# Reading a Nanobody Interface, Substitution by Substitution

A lone tryptophan sits on a helix at this binding site, in a neighborhood rich in arginine and lysine. It belongs to the target, bacterial ribosomal RNA small subunit methyltransferase A. Every structure and binding change described here is computed, not measured.

Target sequence: MSTAPSTGDQPPNADDLPRAKRSLGQNFLVDPNTIRAIIGALRASPGDRVFEIGPGRGALTEEMLGQGLEVSVLEKDRVLARYLADRHPQLRVIVGDAMQFAWEGIRGDWRVIGNLPYNVASPIIWDLVARTPAARRMVFTVQKEVAQRLCAAPGSRAYGALSVWVQTFAGVHYERTLGGNVFRPRPKVDSAVVSLDPAGRSLSQAQQEALGQVLRVCFQKRRKQLGSILKSVWSPELEAWLEAQGLDRRVRPEALSPEAFLELARLVGGKI

Starting nanobody: EVQLVESGGGLVQAGGSLRLSCVASGIDLEDDELAWYRQPPGNERDWVATISPEGTQYADSVKGRFTVSRDNAKNTLYLQMNSLEPEDTATYYCWDDRLIIWGQGTLVTVSS

Predicted starting complex, target first:
Amino acid sequence: MSTAPSTGDQPPNADDLPRAKRSLGQNFLVDPNTIRAIIGALRASPGDRVFEIGPGRGALTEEMLGQGLEVSVLEKDRVLARYLADRHPQLRVIVGDAMQFAWEGIRGDWRVIGNLPYNVASPIIWDLVARTPAARRMVFTVQKEVAQRLCAAPGSRAYGALSVWVQTFAGVHYERTLGGNVFRPRPKVDSAVVSLDPAGRSLSQAQQEALGQVLRVCFQKRRKQLGSILKSVWSPELEAWLEAQGLDRRVRPEALSPEAFLELARLVGGKI
Amino acid sequence: EVQLVESGGGLVQAGGSLRLSCVASGIDLEDDELAWYRQPPGNERDWVATISPEGTQYADSVKGRFTVSRDNAKNTLYLQMNSLEPEDTATYYCWDDRLIIWGQGTLVTVSS
Repeated sequence: MSTAPSTGDQPPNADDLPRAKRSLGQNFLVDPNTIRAIIGALRASPGDRVFEIGPGRGALTEEMLGQGLEVSVLEKDRVLARYLADRHPQLRVIVGDAMQFAWEGIRGDWRVIGNLPYNVASPIIWDLVARTPAARRMVFTVQKEVAQRLCAAPGSRAYGALSVWVQTFAGVHYERTLGGNVFRPRPKVDSAVVSLDPAGRSLSQAQQEALGQVLRVCFQKRRKQLGSILKSVWSPELEAWLEAQGLDRRVRPEALSPEAFLELARLVGGKI
Repeated sequence: EVQLVESGGGLVQAGGSLRLSCVASGIDLEDDELAWYRQPPGNERDWVATISPEGTQYADSVKGRFTVSRDNAKNTLYLQMNSLEPEDTATYYCWDDRLIIWGQGTLVTVSS
């Protein structure tokens, strides 16, 4: 293997390109306009630090390096990780699993970006947003349905546990829809680009567990009233809290804001 | 309380079969997108199979050997594993994407 390939002197040999692994959910970005649009959503300037999750063959990676960004990558696939390290000596490459990564190490003025494998995007984003309150901004490609859930407002059809959780930690924006033609292999469903603006909120482990449990209980079934869902732990304090907001036990969970769920978790956490 | 509980793991010889179950309590699985993952000892967690209203999908490493299915009347997700190989040794986890919840896992050990 060559230790010092010259950029621009020889095109990449097609036999050297890593193949997509469906076990990792790999769909590689191939459209240059889409690549630039995703990176543009970071709102980064030259010299800014960016942590990329799942760089794949380096489509986003190469463009960010070309724009003068300081890029570090986390890649689970050892073949892809080696490929990128050999190809880009200036790149910091960490071999690891985004679902089990120590995200607290992302401190200071970092941005996060990723073309996430669709089969693991939800668990990664769930874990990441709670553990990186100091991140400056994040941009992800995900399945369109997941993007709709991330961005969903209270009362909307897509509003659920993922919506509340992520919006507790960040402002979430739907940037654009992506058709399958911008990927290889082509995914079976449309994708979307979302951006997150972390709010700087830190919750203790106990607070996170309480919130997660409340969300799962409240969103397990559609059209259930809060009084029915929380019957076994209903209290005068909960009733008074609802009345202070002009609500009563008939309210449905999908009508409650993320801030309301955080207080609900405080009131009933550990009791359910 | 809301939880997913896996069972059916154990020790099996190469070439053998096992059927894993994941029983949901406190929730109805309905049309949820459900998945199996596995984590080999000392390694990262890998996706294995997904079932949703749109159908099933499998990792290349298990295609043709593993079958994911569901029984909504029993509120249960299944993984039928045939022609097991030592590299299938892992803790197997079920996942509900709507509620963002993992099971606690069941260990499968495949001996030569």

The tryptophan is the target's W126, which meets the binder's CDR3 loop. Numbering is sequential along each chain, not by an antibody scheme. Each variant is compared with the parent sequence, the best design so far.

## I27T and R98N

Problem: In what direction, if any, do I27T and R98N move predicted binding?

Solution: Sharply downward. In the parent, CDR1's I27 touches target Q220, and CDR3's R98 hydrogen-bonds to the backbone of target F219 and Q220. The variant cannot be placed reliably, and neither substitution can be singled out.

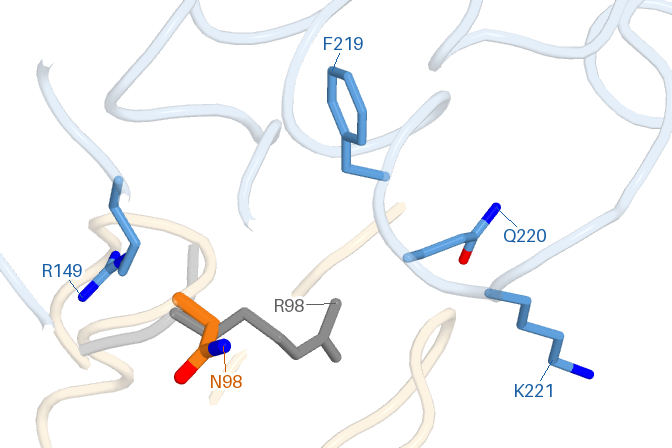
R98N near target F219 and Q220, with the old side chain gray, the new one orange and target residues blue. In every panel, a dashed line is a polar contact in that particular model; the text goes by what most predictions agree on, which may be fewer bonds.

## I101L

Problem: Is I101L expected to increase affinity?

Solution: Yes, an increase is expected. Both isomers at this CDR3 position rest against the target's helical R216, so the contacts leave the gain unexplained. L101 joins the parent sequence.

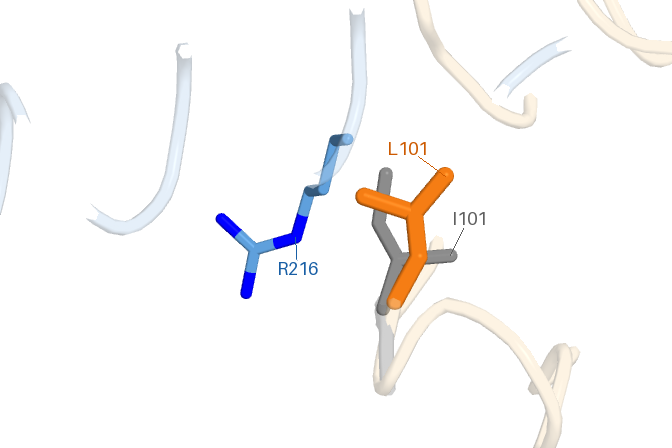
I101L beside target R216.

## D97N

Problem: Does D97N help, hurt or leave predicted binding unchanged?

Solution: It hurts. The binder's D97, in CDR3, forms a salt bridge with target R149 and a hydrogen bond with target S122. Neutral asparagine keeps only a backbone hydrogen bond to R149, and binder W47 and A59 lose target S23. The negative charge seems valuable despite the target's nearby E145.

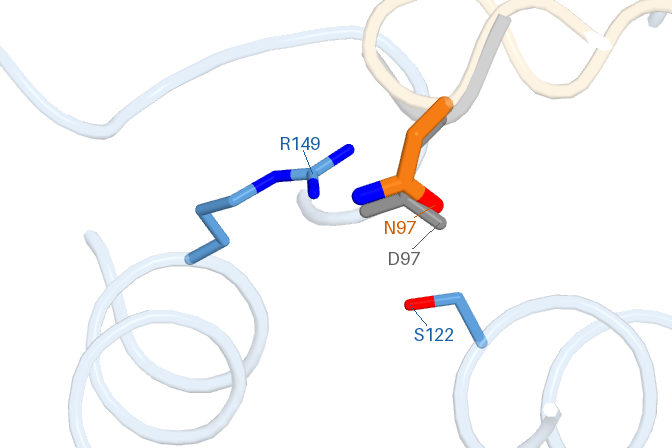
D97N with target S122 and R149.

## R98Y

Problem: With R98Y, would the modelled binder hold on more firmly?

Solution: No, far less firmly. Tyrosine removes a positive charge near target R222 and leans on target K221, which also gains a salt bridge with binder D32. However, the hydrogen bond to target F219's backbone disappears, which may contribute to the drop.

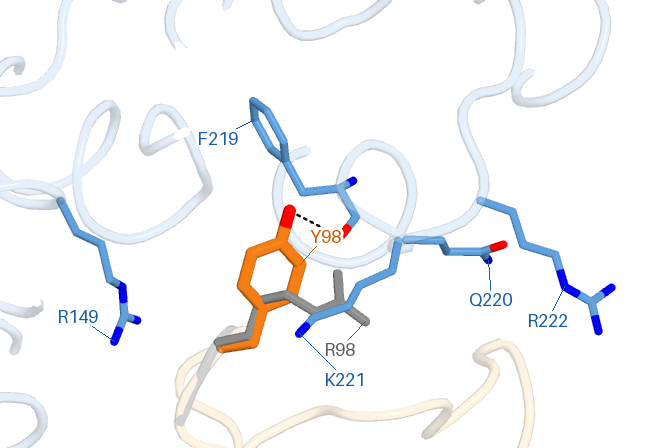
R98Y among target F219, K221 and R222.

## D32S

Problem: Which way, if any, does D32S move predicted binding?

Solution: It stays about level, and the parent is retained. CDR1 loses a salt bridge to target R222. The binder shifts, bringing its V2 to target Q213 and its G26 to target Q220 while other contacts lapse. These exchanges may roughly cancel.

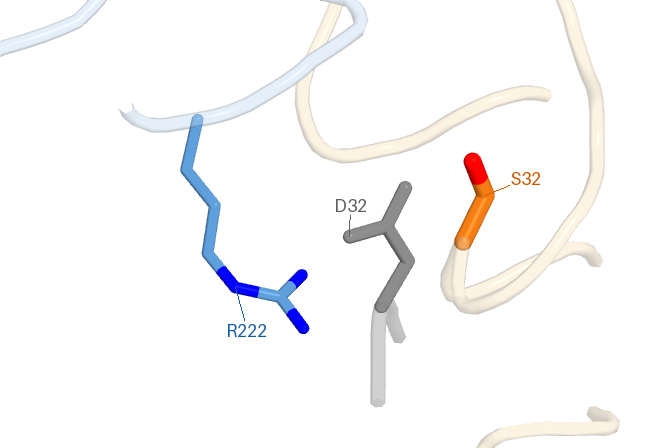
D32S near target R222.

## E33D and I100V

Problem: Are E33D and I100V expected to increase affinity?

Solution: No; a large decrease is expected. Neither acid at CDR1 position 33 makes a lasting contact. In CDR3, I100 touches target W126 and L162 and hydrogen-bonds through its backbone to target R216, whereas valine retains only W126. Poorer filling of this hydrophobic patch is plausible, though E33D may share responsibility.

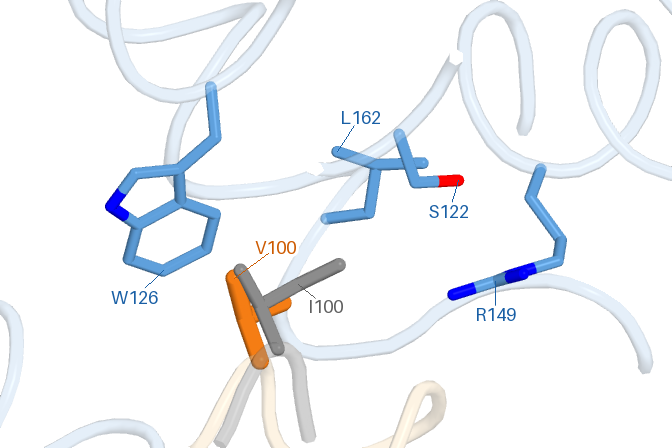
I100V by target W126 and L162.

## I27W and D32Y

Problem: How do I27W and D32Y rate for predicted binding: helpful, harmful or neutral?

Solution: Very harmful. Tryptophan still meets target Q220, while tyrosine gives up the salt bridge to target R222. Since D32S tolerates losing that bridge, added bulk in CDR1 is a likelier cause, though either ring could be responsible.

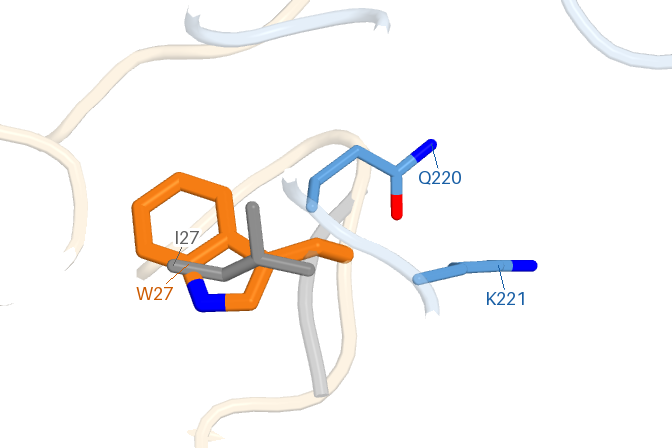
I27W near target Q220 and K221.

## E30G and E54Q

Problem: Would E30G and E54Q give a firmer predicted hold?

Solution: No, about the same, so the parent stays. Glycine removes another CDR1 salt bridge to target R222, and CDR2 position 54 makes no persistent contact before or after. This bridge also appears dispensable.

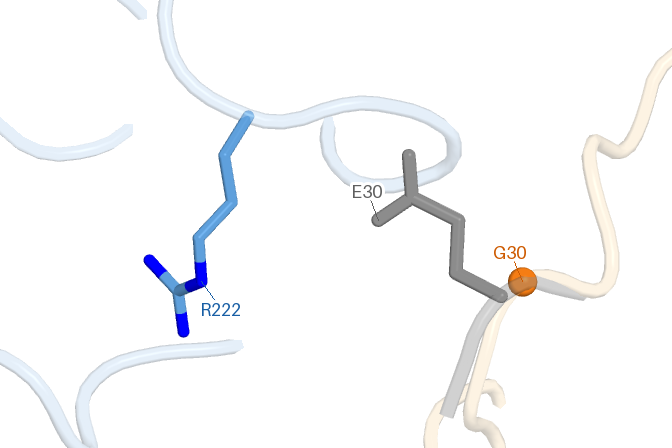
E30G near target R222.

## A59V and I100M

Problem: In what direction, if any, do A59V and I100M move predicted binding?

Solution: Upward. CDR2's V59 touches target S23, as alanine does. M100 preserves isoleucine's contacts and also reaches target S122, although binder R45 loses a hydrogen bond to target K76. Flexible methionine may fill the patch better, but neither substitution is tested alone. Both carry forward.

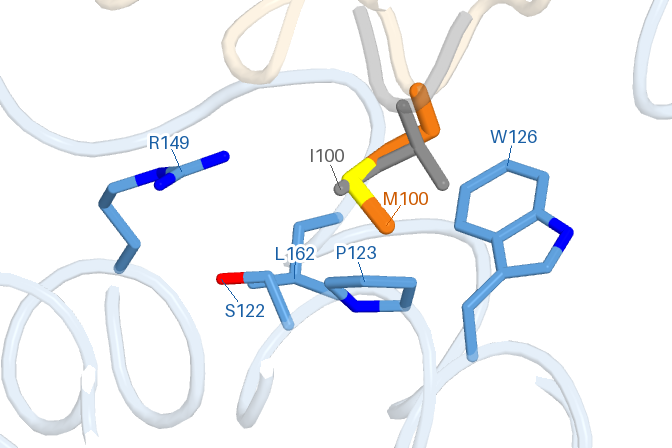
I100M with target S122, W126 and L162.

## R98Y with V59 and M100

Problem: Is R98Y expected to increase affinity in this parent?

Solution: No; a decrease is expected. Tyrosine lies against target F219 and K221 and keeps the hydrogen bond to F219's backbone, but loses arginine's bond to target Q220. The added packing apparently does not compensate here.

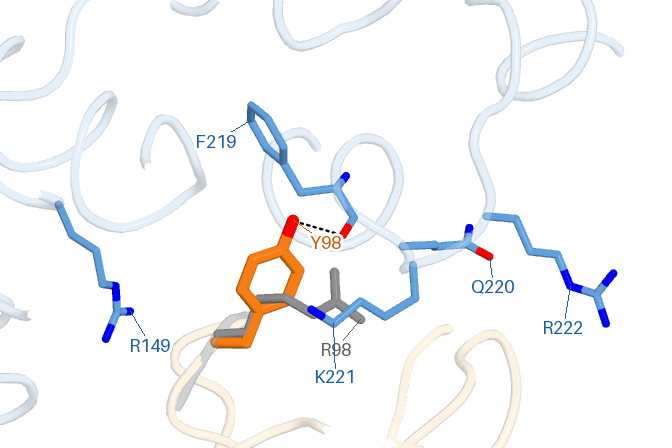
R98Y beside target F219, Q220 and K221.

## L101Y

Problem: Is L101Y predicted to help, hurt or be neutral?

Solution: It hurts badly. Tyrosine still touches target R216, but binder L99 loses its backbone hydrogen bond to R216 and its contact with target Q220. Binder V2 also leaves target V217. The larger ring may displace its neighbors.

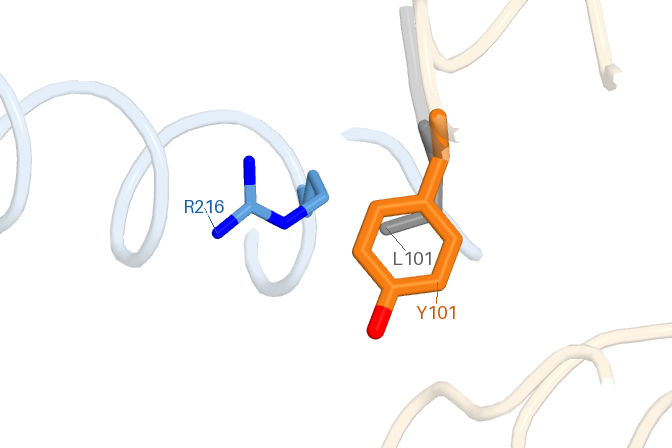
L101Y beside target R216.

## G26Y and R98K

Problem: With G26Y and R98K, would the modelled grip be firmer?

Solution: No, weaker. CDR1 position 26 goes from grazing target Q220 to forming a backbone hydrogen bond with it. Lysine bonds to Q220's backbone but not to target F219, and binder E30 loses its bridge to target R222. Either substitution could account for the decline.

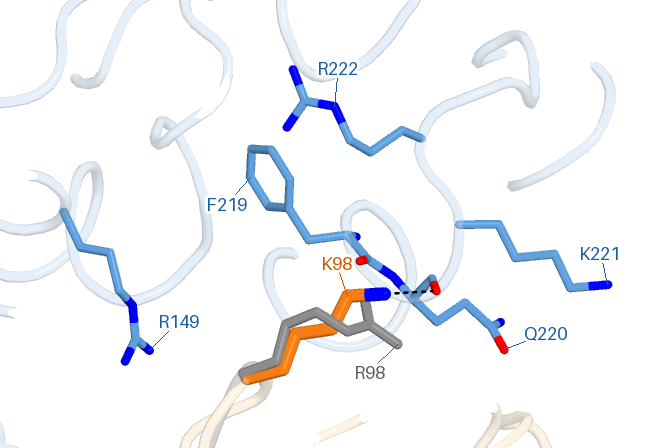
R98K near target F219 and Q220.

## I27N and R98Y

Problem: Which way, if any, do I27N and R98Y move predicted binding?

Solution: Upward. Where I27 only brushes target Q220, N27 settles against it and hydrogen-bonds to target K221's backbone. Binder D28 gains bonds to target K221 and R222, while binder E30 and L99 lose some contacts. Y98 again engages target F219 and K221.

Because R98Y alone lowers predicted binding in this same parent, I27N makes the difference, perhaps by anchoring CDR1 with its amide. Its effect without tyrosine is unknown. Both substitutions carry forward.

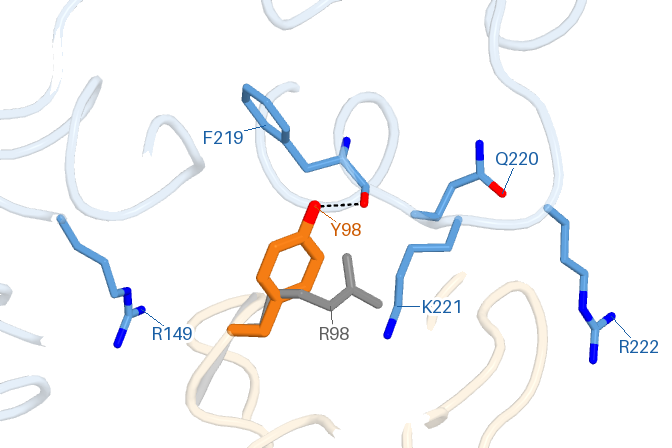
R98Y among target F219, K221 and R222.

## E30H and L101W

Problem: Are E30H and L101W expected to increase affinity?

Solution: No; a large decrease is expected. In this parent, E30 forms a salt bridge with target K221, and L101 touches target R216. The variant has no dependable modelled placement. Crowding at 101 would echo L101Y, but losing the acid may also matter.

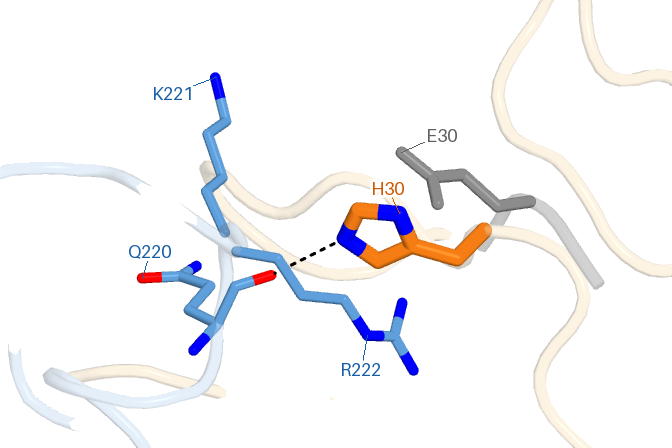
E30H near target K221 and R222.

## G26S and L101F

Problem: Do G26S and L101F help, hurt or leave predicted binding unchanged?

Solution: They hurt badly. Serine only skims target Q220, much like glycine, and phenylalanine still meets target R216. Binder N27, D28 and L29 lose their hydrogen bonds to target K221, while new contacts form with target R222. Either the ring or the loss of glycine's flexibility could unsettle CDR1.

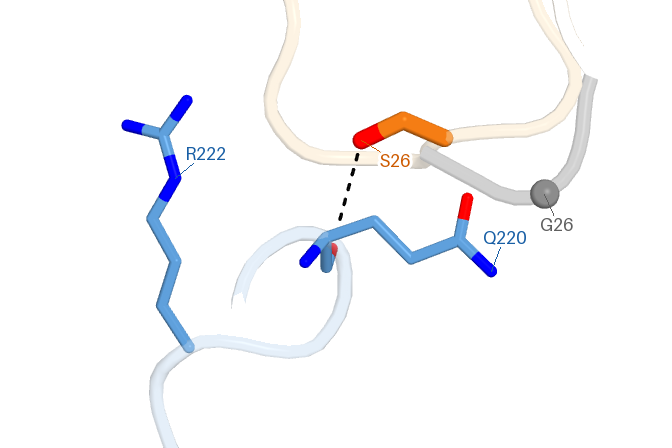
G26S near target Q220 and R222.

## L29I and L101Y

Problem: Would L29I and L101Y give a firmer predicted hold?

Solution: No, a much weaker one. CDR1's I29 lacks leucine's backbone hydrogen bond to target K221, and binder N27 and D28 lose their bonds to K221 too. Y101 remains against target R216. Its large predicted cost in an earlier parent makes it a suspect, though L29I may contribute.

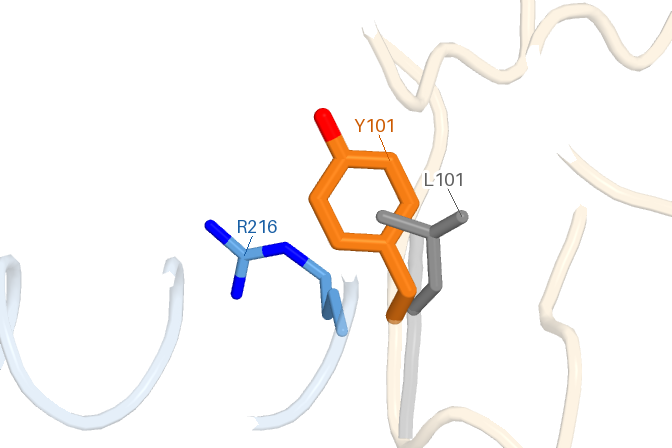
L101Y next to target R216.

## The resulting design

The best design carries I27N, A59V, R98Y, I100M and I101L. It has a confidently modelled interface and is predicted to bind far better than the starting nanobody.

Final sequence: EVQLVESGGGLVQAGGSLRLSCVASGNDLEDDELAWYRQPPGNERDWVATISPEGTQYVDSVKGRFTVSRDNAKNTLYLQMNSLEPEDTATYYCWDDYLMLWGQGTLVTVSS

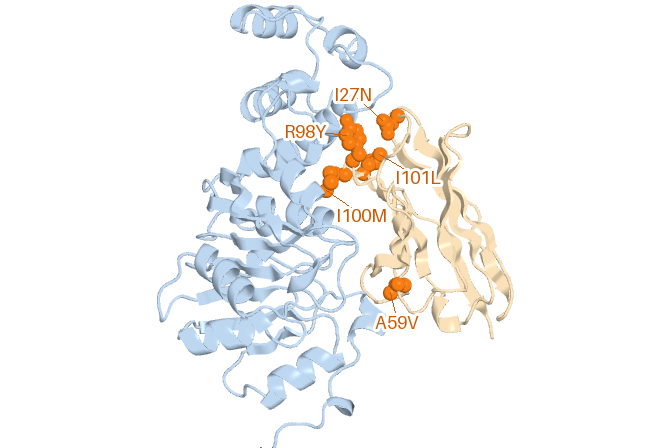
The final complex, with the target pale blue, the binder pale orange and side chains that differ from the start as orange spheres.

## What the predictions favor

In CDR3, the predictions favor aspartate at binder position 97, facing target R149 and S122. At 100 they favor a long hydrophobic side chain against target W126 and L162, with methionine succeeding alongside V59. At 101 they favor leucine beside target R216.

Along the target's Q220–R222 loop, they favor hydrogen bonds from CDR1, with N27 bonding to target K221's backbone. Tyrosine at binder position 98 is favored only together with N27; otherwise arginine fares best among those tried. Individual salt bridges from binder E30 and D32 to target R222 appear less important. The framework also meets target M99, V120 and K76 through binder Y37 and D46, which remain untested.

The predictions argue against neutralizing binder D97 and against aromatic rings at 101. Less certainly, because these substitutions come in pairs, they also discourage shortening position 100 or placing bulky rings at 27 and 32.